A tryptophan on a loop is the most distinctive residue of this site on a bacterial response regulatory domain-containing protein. Beside it runs a helix with glutamates at its start, alanines, a leucine and a valine along its face, and lysines farther on.

The target's sequence is: MPKALNKVLIVEDEEALLAVLAKKFTIEKFKVFEASNGQAGLEQALRHHPDIILLDILMPVMDGMTVLKKLRQDSWGKSVPIIMLTNLSDEKKEAEAAKEGCYDYFIKADWNIDDLVKKVRSKLKQ

The starting design, an 88-residue minibinder, is: HKSEEERREDLLEQIRKVKEKLKKLKDLPGYEEAMKIVAQILEAAQYNVANAVHLVSLFMKHLGGISPEYRRLFEMALEGVEAFLFPQ

Structure prediction before any mutation:
Amino acid sequence: MPKALNKVLIVEDEEALLAVLAKKFTIEKFKVFEASNGQAGLEQALRHHPDIILLDILMPVMDGMTVLKKLRQDSWGKSVPIIMLTNLSDEKKEAEAAKEGCYDYFIKADWNIDDLVKKVRSKLKQ
Amino acid sequence: HKSEEERREDLLEQIRKVKEKLKKLKDLPGYEEAMKIVAQILEAAQYNVANAVHLVSLFMKHLGGISPEYRRLFEMALEGVEAFLFPQ
Repeated sequence: MPKALNKVLIVEDEEALLAVLAKKFTIEKFKVFEASNGQAGLEQALRHHPDIILLDILMPVMDGMTVLKKLRQDSWGKSVPIIMLTNLSDEKKEAEAAKEGCYDYFIKADWNIDDLVKKVRSKLKQ
Repeated sequence: HKSEEERREDLLEQIRKVKEKLKKLKDLPGYEEAMKIVAQILEAAQYNVANAVHLVSLFMKHLGGISPEYRRLFEMALEGVEAFLFPQ
């Protein structure tokens, strides 16, 4: 029996980047869920219970820090692995995410999508 | 298996097709902004595909809601970027 695919939810409001990331993770044999805003991301996370979430910080209306905080209030969401997607390293936002049990970042400008897949796989082995 | 240089030429040609189709839409709202963003996508695609992806997103964000024609142009540009990034 082939194993069930690991589930990744990608929450990203840049539509072309969302599509590129979704295609990459599909090629890499993940079950991919997509959300183009924070509210949809929160709803899909709580509905589908993905194995890992890629969460953009800067989004209009409901930003990624708000999504993270709301997820951590949920019993399932308290411990789900999350990688924050960010444009820049930001010590204050990193510290705030760490208070919510999220220590992993991908800097979008570095554009190393293969390394993002490696980071996801590493988190899922834990 | 196409080389990266060959795939980049395919991407540039796809963006040029987007630009030519856009010229036919000069009466739509947002035309000047659309032309500026497409020119920026073409420039970025020569050197910095990550920036090209960001600019394709910007096109969709600012223009995709104005008309189905702009949404189709976004899809064409996205197809070009995906083919460059994920050669089959």

The binder sets its third and fourth helices against the target's Glu14 to Ile27 stretch and that tryptophan, Trp111. All structures and binding effects described here are computed, and none is measured. Each trial alters the parent sequence, meaning the best design so far.

## Trial 1: Phe86

What follows from changing the binder's Phe86 to Glu, where a loop rests its ring on the target's Val20, Lys23, Lys24 and Ile27?

Predicted affinity falls sharply, and the binder can no longer be placed reliably. Despite the lysines' charge, this patch probably acts as a greasy surface, their carbon chains included.

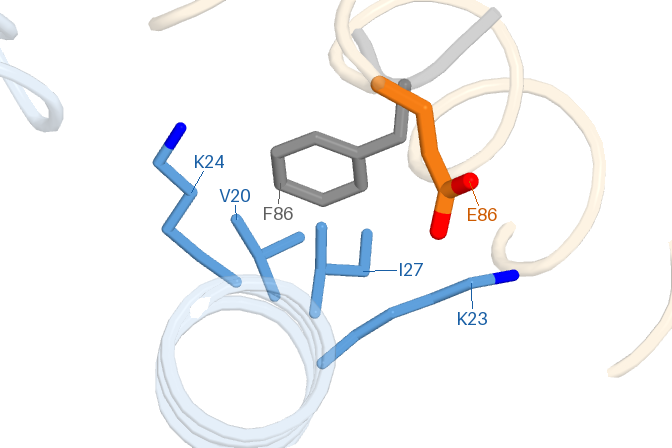
Phe86 to Glu is overlaid on the parent's pose, with the old side chain gray, the new one orange and the target's Val20, Lys23, Lys24 and Ile27 blue. Here and below, any dashes link polar atoms that lie close in one sampled model; a bond that most other predictions lack is treated as absent in the text.

## Trial 2: Val53

On the binder's third helix, Val53 touches the target's Ala16, Leu17 and Trp111. What does Val53 to Met do?

The variant is predicted to bind far more weakly, with no dependable bound structure. Methionine is also hydrophobic, so its length is the likely problem.

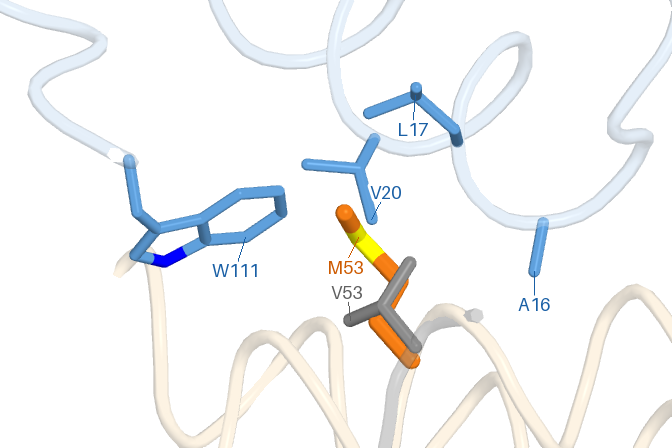
Val53 to Met is overlaid on the parent's pose beside the target's Ala16, Leu17, Val20 and Trp111.

## Trial 3: Val53

How does Val53 to Trp fare against the same target residues, Ala16, Leu17 and Trp111?

It comes out far behind in the prediction. No convincing complex forms, presumably because the bulky indole holds the helices apart.

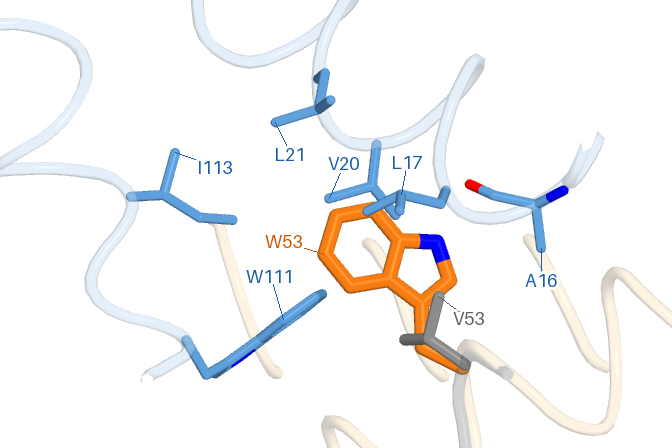
Val53 to Trp is superimposed on the parent's pose near the target's Ala16, Leu17, Val20 and Trp111.

## Trial 4: Leu85

The binder's fourth helix meets the target's Val20 and Trp111 through Leu85. What comes of Leu85 to Val?

The modelled interface deteriorates badly, leaving the binder's position uncertain. Valine is shorter and less suited to a helix, and either could matter.

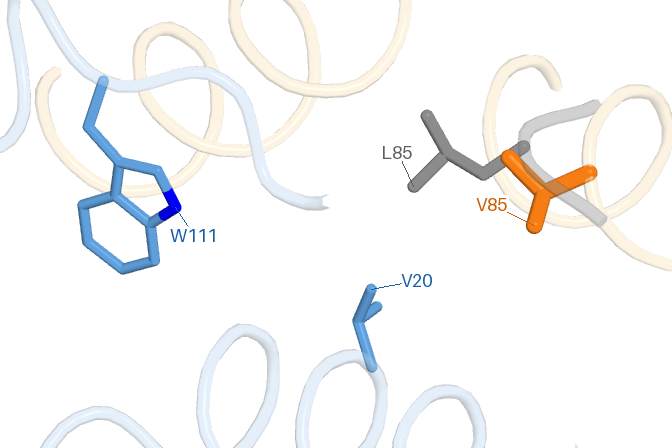
Leu85 to Val appears with the target's Val20 and Trp111.

## Trial 5: Leu78

What about Leu78 to Val, where the same binder helix covers the target's Ala16 and Ala19?

Predicted affinity is much lower, and no trustworthy arrangement emerges. Alanines project very little, so the binder probably has to supply the reach.

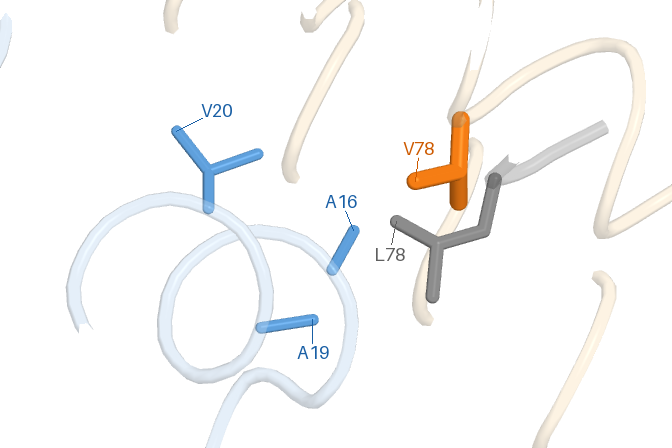
Leu78 to Val is shown with the target's Ala16, Ala19 and Val20.

## Trial 6: Val53

What is the effect of Val53 to Phe, a single ring in place of the valine that meets the target's Ala16, Leu17 and Trp111?

Predicted affinity falls steeply, and the docking is unresolved. With three larger hydrophobic residues faring alike, this space appears to fit only a compact side chain.

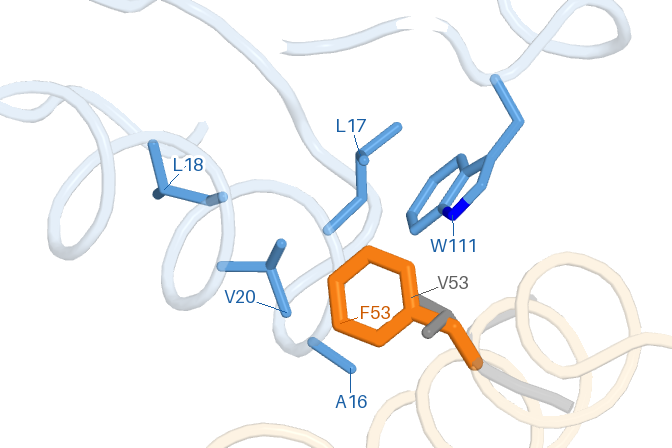
Val53 to Phe is laid over the parent's pose by the target's Ala16, Leu17, Val20 and Trp111.

## Trial 7: Ala50

Ala50, on the binder's third helix, lies against the target's Trp111. What happens with Ala50 to Met?

Predicted affinity rises, and the change enters the parent sequence. Met50 touches both Trp111 and the target's Ile113, while the binder's Val53 trades contact with Trp111 for the target's Val20. The longer chain likely buries more hydrophobic surface.

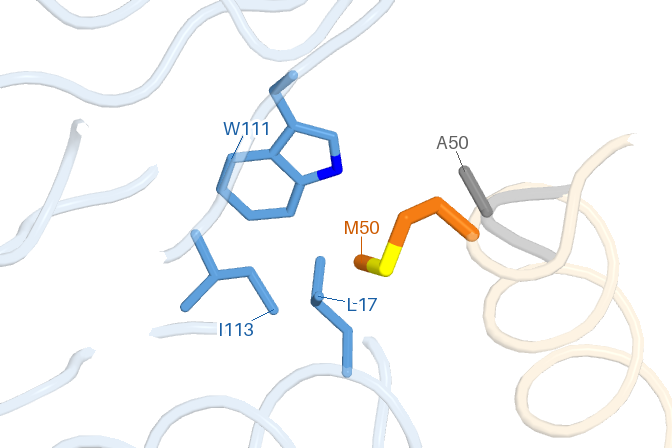
Ala50 to Met is drawn with the target's Leu17, Trp111 and Ile113.

## Trial 8: Phe74

How does the binder respond to Phe74 to Asn, which replaces a fourth-helix ring lying on the target's Glu15 and Ala16?

It is predicted to bind more weakly. Asn74 makes no lasting contact, and the binder's Met60 and Leu78 lose the target's Glu15 and Ala19, respectively. The ring may both cover the target and brace its neighbours.

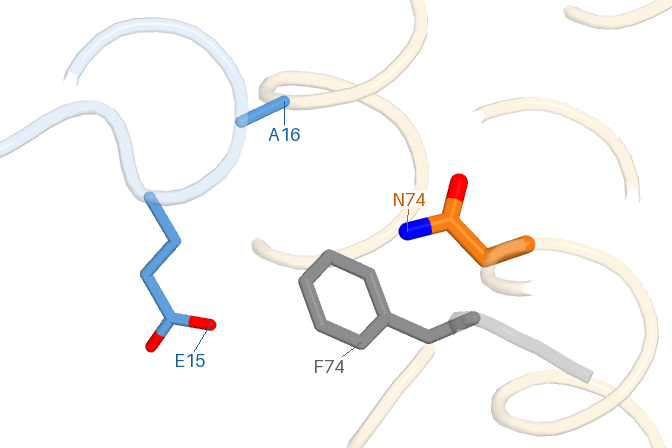
Phe74 to Asn appears beside the target's Glu15 and Ala16.

## Trial 9: Ala39

Ala39, on the binder's second helix, has no regular contact with the target. What does Ala39 to Asp bring?

Predicted affinity is about the same, and the parent sequence keeps alanine. The aspartate also stays clear of the target, which probably explains the indifference.

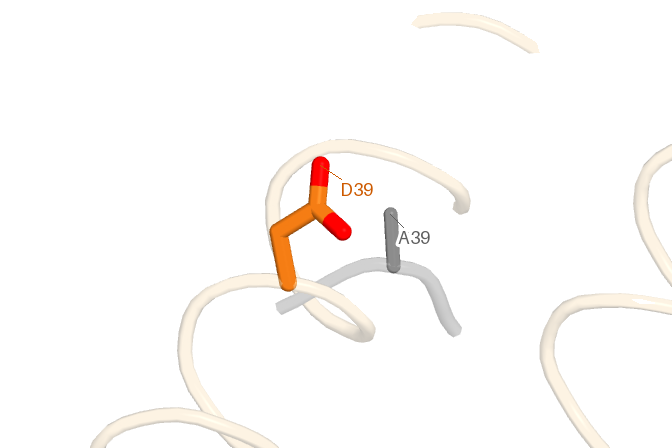
Ala39 to Asp is shown with no target residue near enough to draw.

## Trial 10: Ser57

From the binder's third helix, Ser57 touches the target's Glu14 and hydrogen-bonds to the backbone of Ala16 and Leu17. How does Ser57 to Asn turn out?

The modelled interface deteriorates severely, and no reliable complex remains. A small hydroxyl can tuck against the backbone at the start of a helix, where a longer amide probably cannot fit.

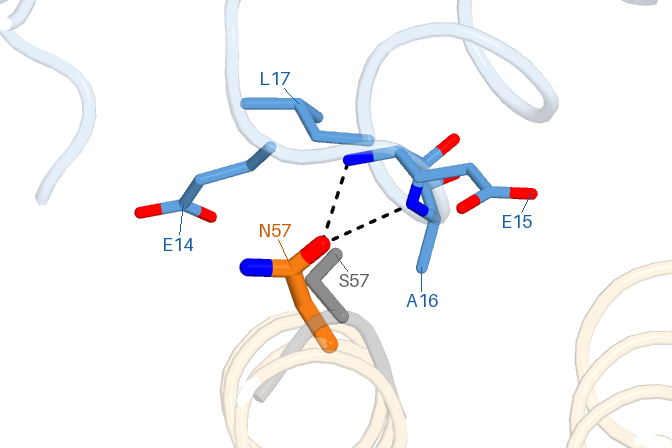
Ser57 to Asn is seen with the target's Glu14, Glu15, Ala16 and Leu17.

## Trial 11: His54

What results from His54 to Phe, at a third-helix binder position that hydrogen-bonds to the target's Glu14?

Predicted affinity is far lower. Phe54 touches Glu14 but cannot hydrogen-bond to it. The binder's Lys61 gains a salt bridge to the target's Asp13, while its Met60 and Leu78 part from the target's Glu15 and Ala19. Covering a carboxylate without giving it a polar partner is the likely cost.

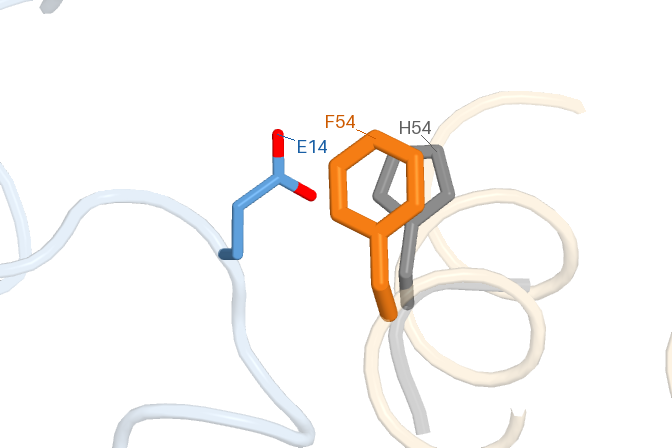
His54 to Phe is drawn next to the target's Glu14.

## Trial 12: Met50

The binder's Met50 spans the target's Trp111 and Ile113. Where does Met50 to Ile leave the design?

It comes out behind in the prediction. Ile50 keeps Trp111 but misses Ile113, suggesting that reach matters here as well as hydrophobicity.

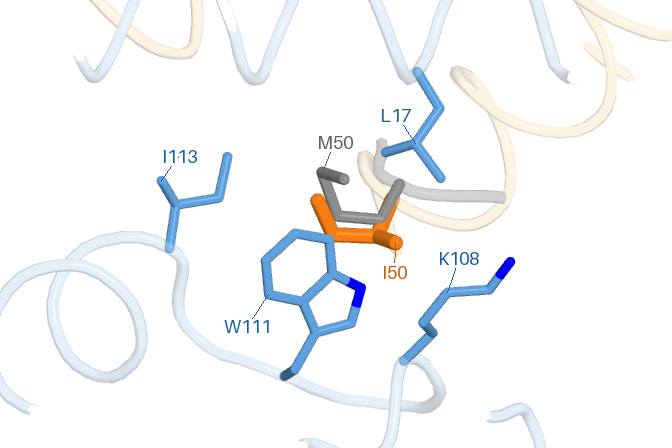
Met50 to Ile appears with the target's Leu17, Lys108, Trp111 and Ile113.

## Trial 13: Leu78

What does Leu78 to Ala do where the binder's leucine sits over the target's Ala16 and Ala19?

The variant is predicted to bind much more weakly. Ala78 has no persistent target contact, and the binder's Met60 loses the target's Glu15. Like valine, alanine seems too short to cross the gap.

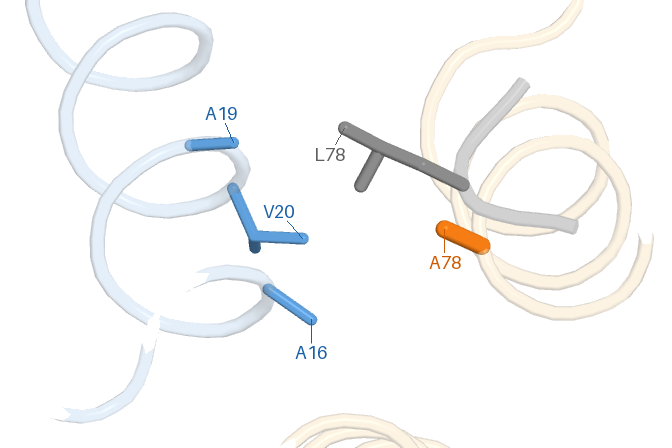
Leu78 to Ala is shown facing the target's Ala16, Ala19 and Val20.

## Trial 14: Glu82

On the binder's fourth helix, Glu82 lies along the target's Lys23 and forms a salt bridge with it. What follows from Glu82 to Met?

The modelled interface improves, and the change is carried forward. Met82 gives up the salt bridge but contacts the target's Ala19, Val20 and Lys23, although the binder's Met60 and Leu78 ease off the target's Glu15 and Ala19. Broader nonpolar burial probably outweighs an ion pair that competes with water.

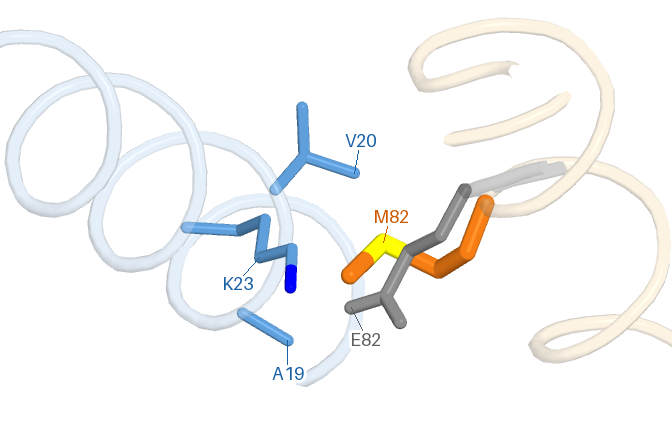
Glu82 to Met is seen against the target's Ala19, Val20 and Lys23.

## Trial 15: Ala39

With Met82 in the parent sequence and the binder's Ala39 still off the interface, how does Ala39 to Asp fare?

Predicted affinity is essentially unchanged, and the change is not kept. Asp39 again appears too distant from the target to matter.

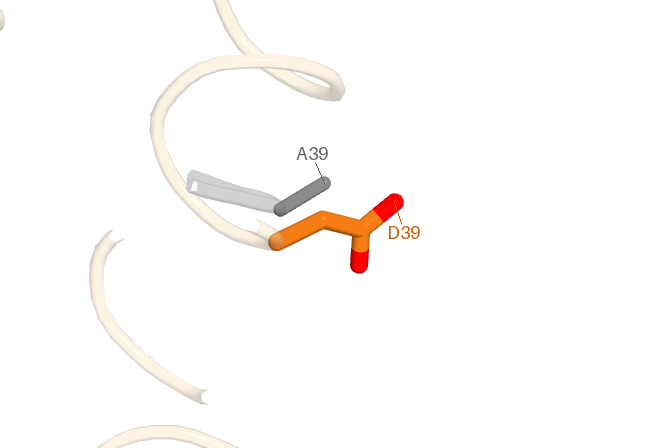
Ala39 to Asp appears without target residues, none being close enough.

## Trial 16: Met60

Met60, on the binder's third helix, now only grazes the target's Glu15. What comes of Met60 to Ala?

The variant is predicted to bind more tightly and becomes the parent sequence. Ala60 likewise just brushes Glu15, and the binder's Leu78 regains the target's Ala19. Shedding bulk may let the helices settle, though the contacts at position 60 do not explain the gain.

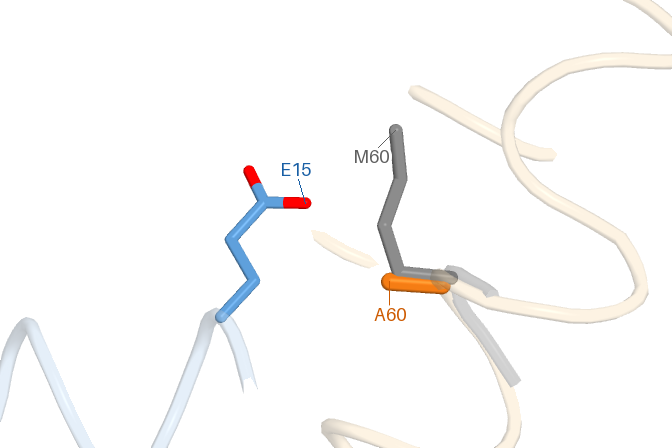
Met60 to Ala is drawn near the target's Glu15.

## Trial 17: Leu78

The binder's Leu78 again covers the target's Ala16 and Ala19. What is the effect of Leu78 to Tyr?

Predicted affinity falls, so leucine stays. Tyr78 reaches both alanines, but the binder's Met82 loses Ala19, perhaps crowded out by the ring.

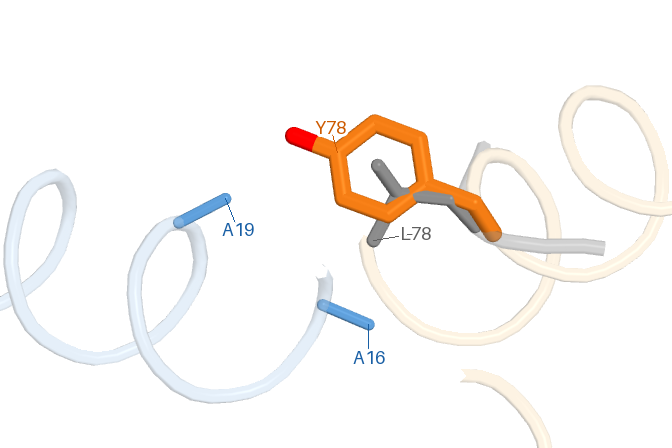
Leu78 to Tyr is shown with the target's Ala16 and Ala19.

## What the target wants

The best design combines Ala50 to Met, Met60 to Ala and Glu82 to Met. It comes out far ahead of the start in the prediction, with a confidently modelled interface.

Its sequence is: HKSEEERREDLLEQIRKVKEKLKKLKDLPGYEEAMKIVAQILEAAQYNVMNAVHLVSLFAKHLGGISPEYRRLFEMALEGVMAFLFPQ

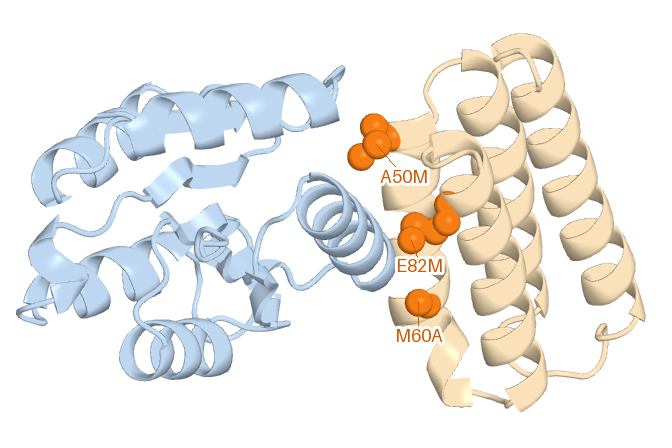
The whole final complex shows the target in pale blue, the binder in pale orange and the side chains that differ from the start as orange spheres.

Near the start of the target's helix, the predictions favor a close, specific fit from the binder: a compact Val53 against the target's Ala16, Leu17 and Val20, a small Ser57 hydrogen-bonded to the target's backbone, and a polar His54 paired with the target's Glu14. At binder position 60, alanine is preferred to methionine, at least alongside Met82. The binder's Arg71 also forms a salt bridge with the target's Glu15 in the final model, though no trial tests it.

Around that core, they favor hydrophobic binder side chains with enough reach. Met50 extends to the target's Trp111 and Ile113, Phe74 covers Glu15, and Leu78, Met82, Leu85 and Phe86 line the target's helix from Ala16 to Ile27.

On the binder, the predictions argue against enlarging Val53 or Ser57, removing the hydrogen bond from His54, shortening Met50, Phe74, Leu78 or Leu85, and putting tyrosine at 78. The target's lysines do not automatically call for acids: at both 82 and 86, the predictions favor a nonpolar side chain over glutamate.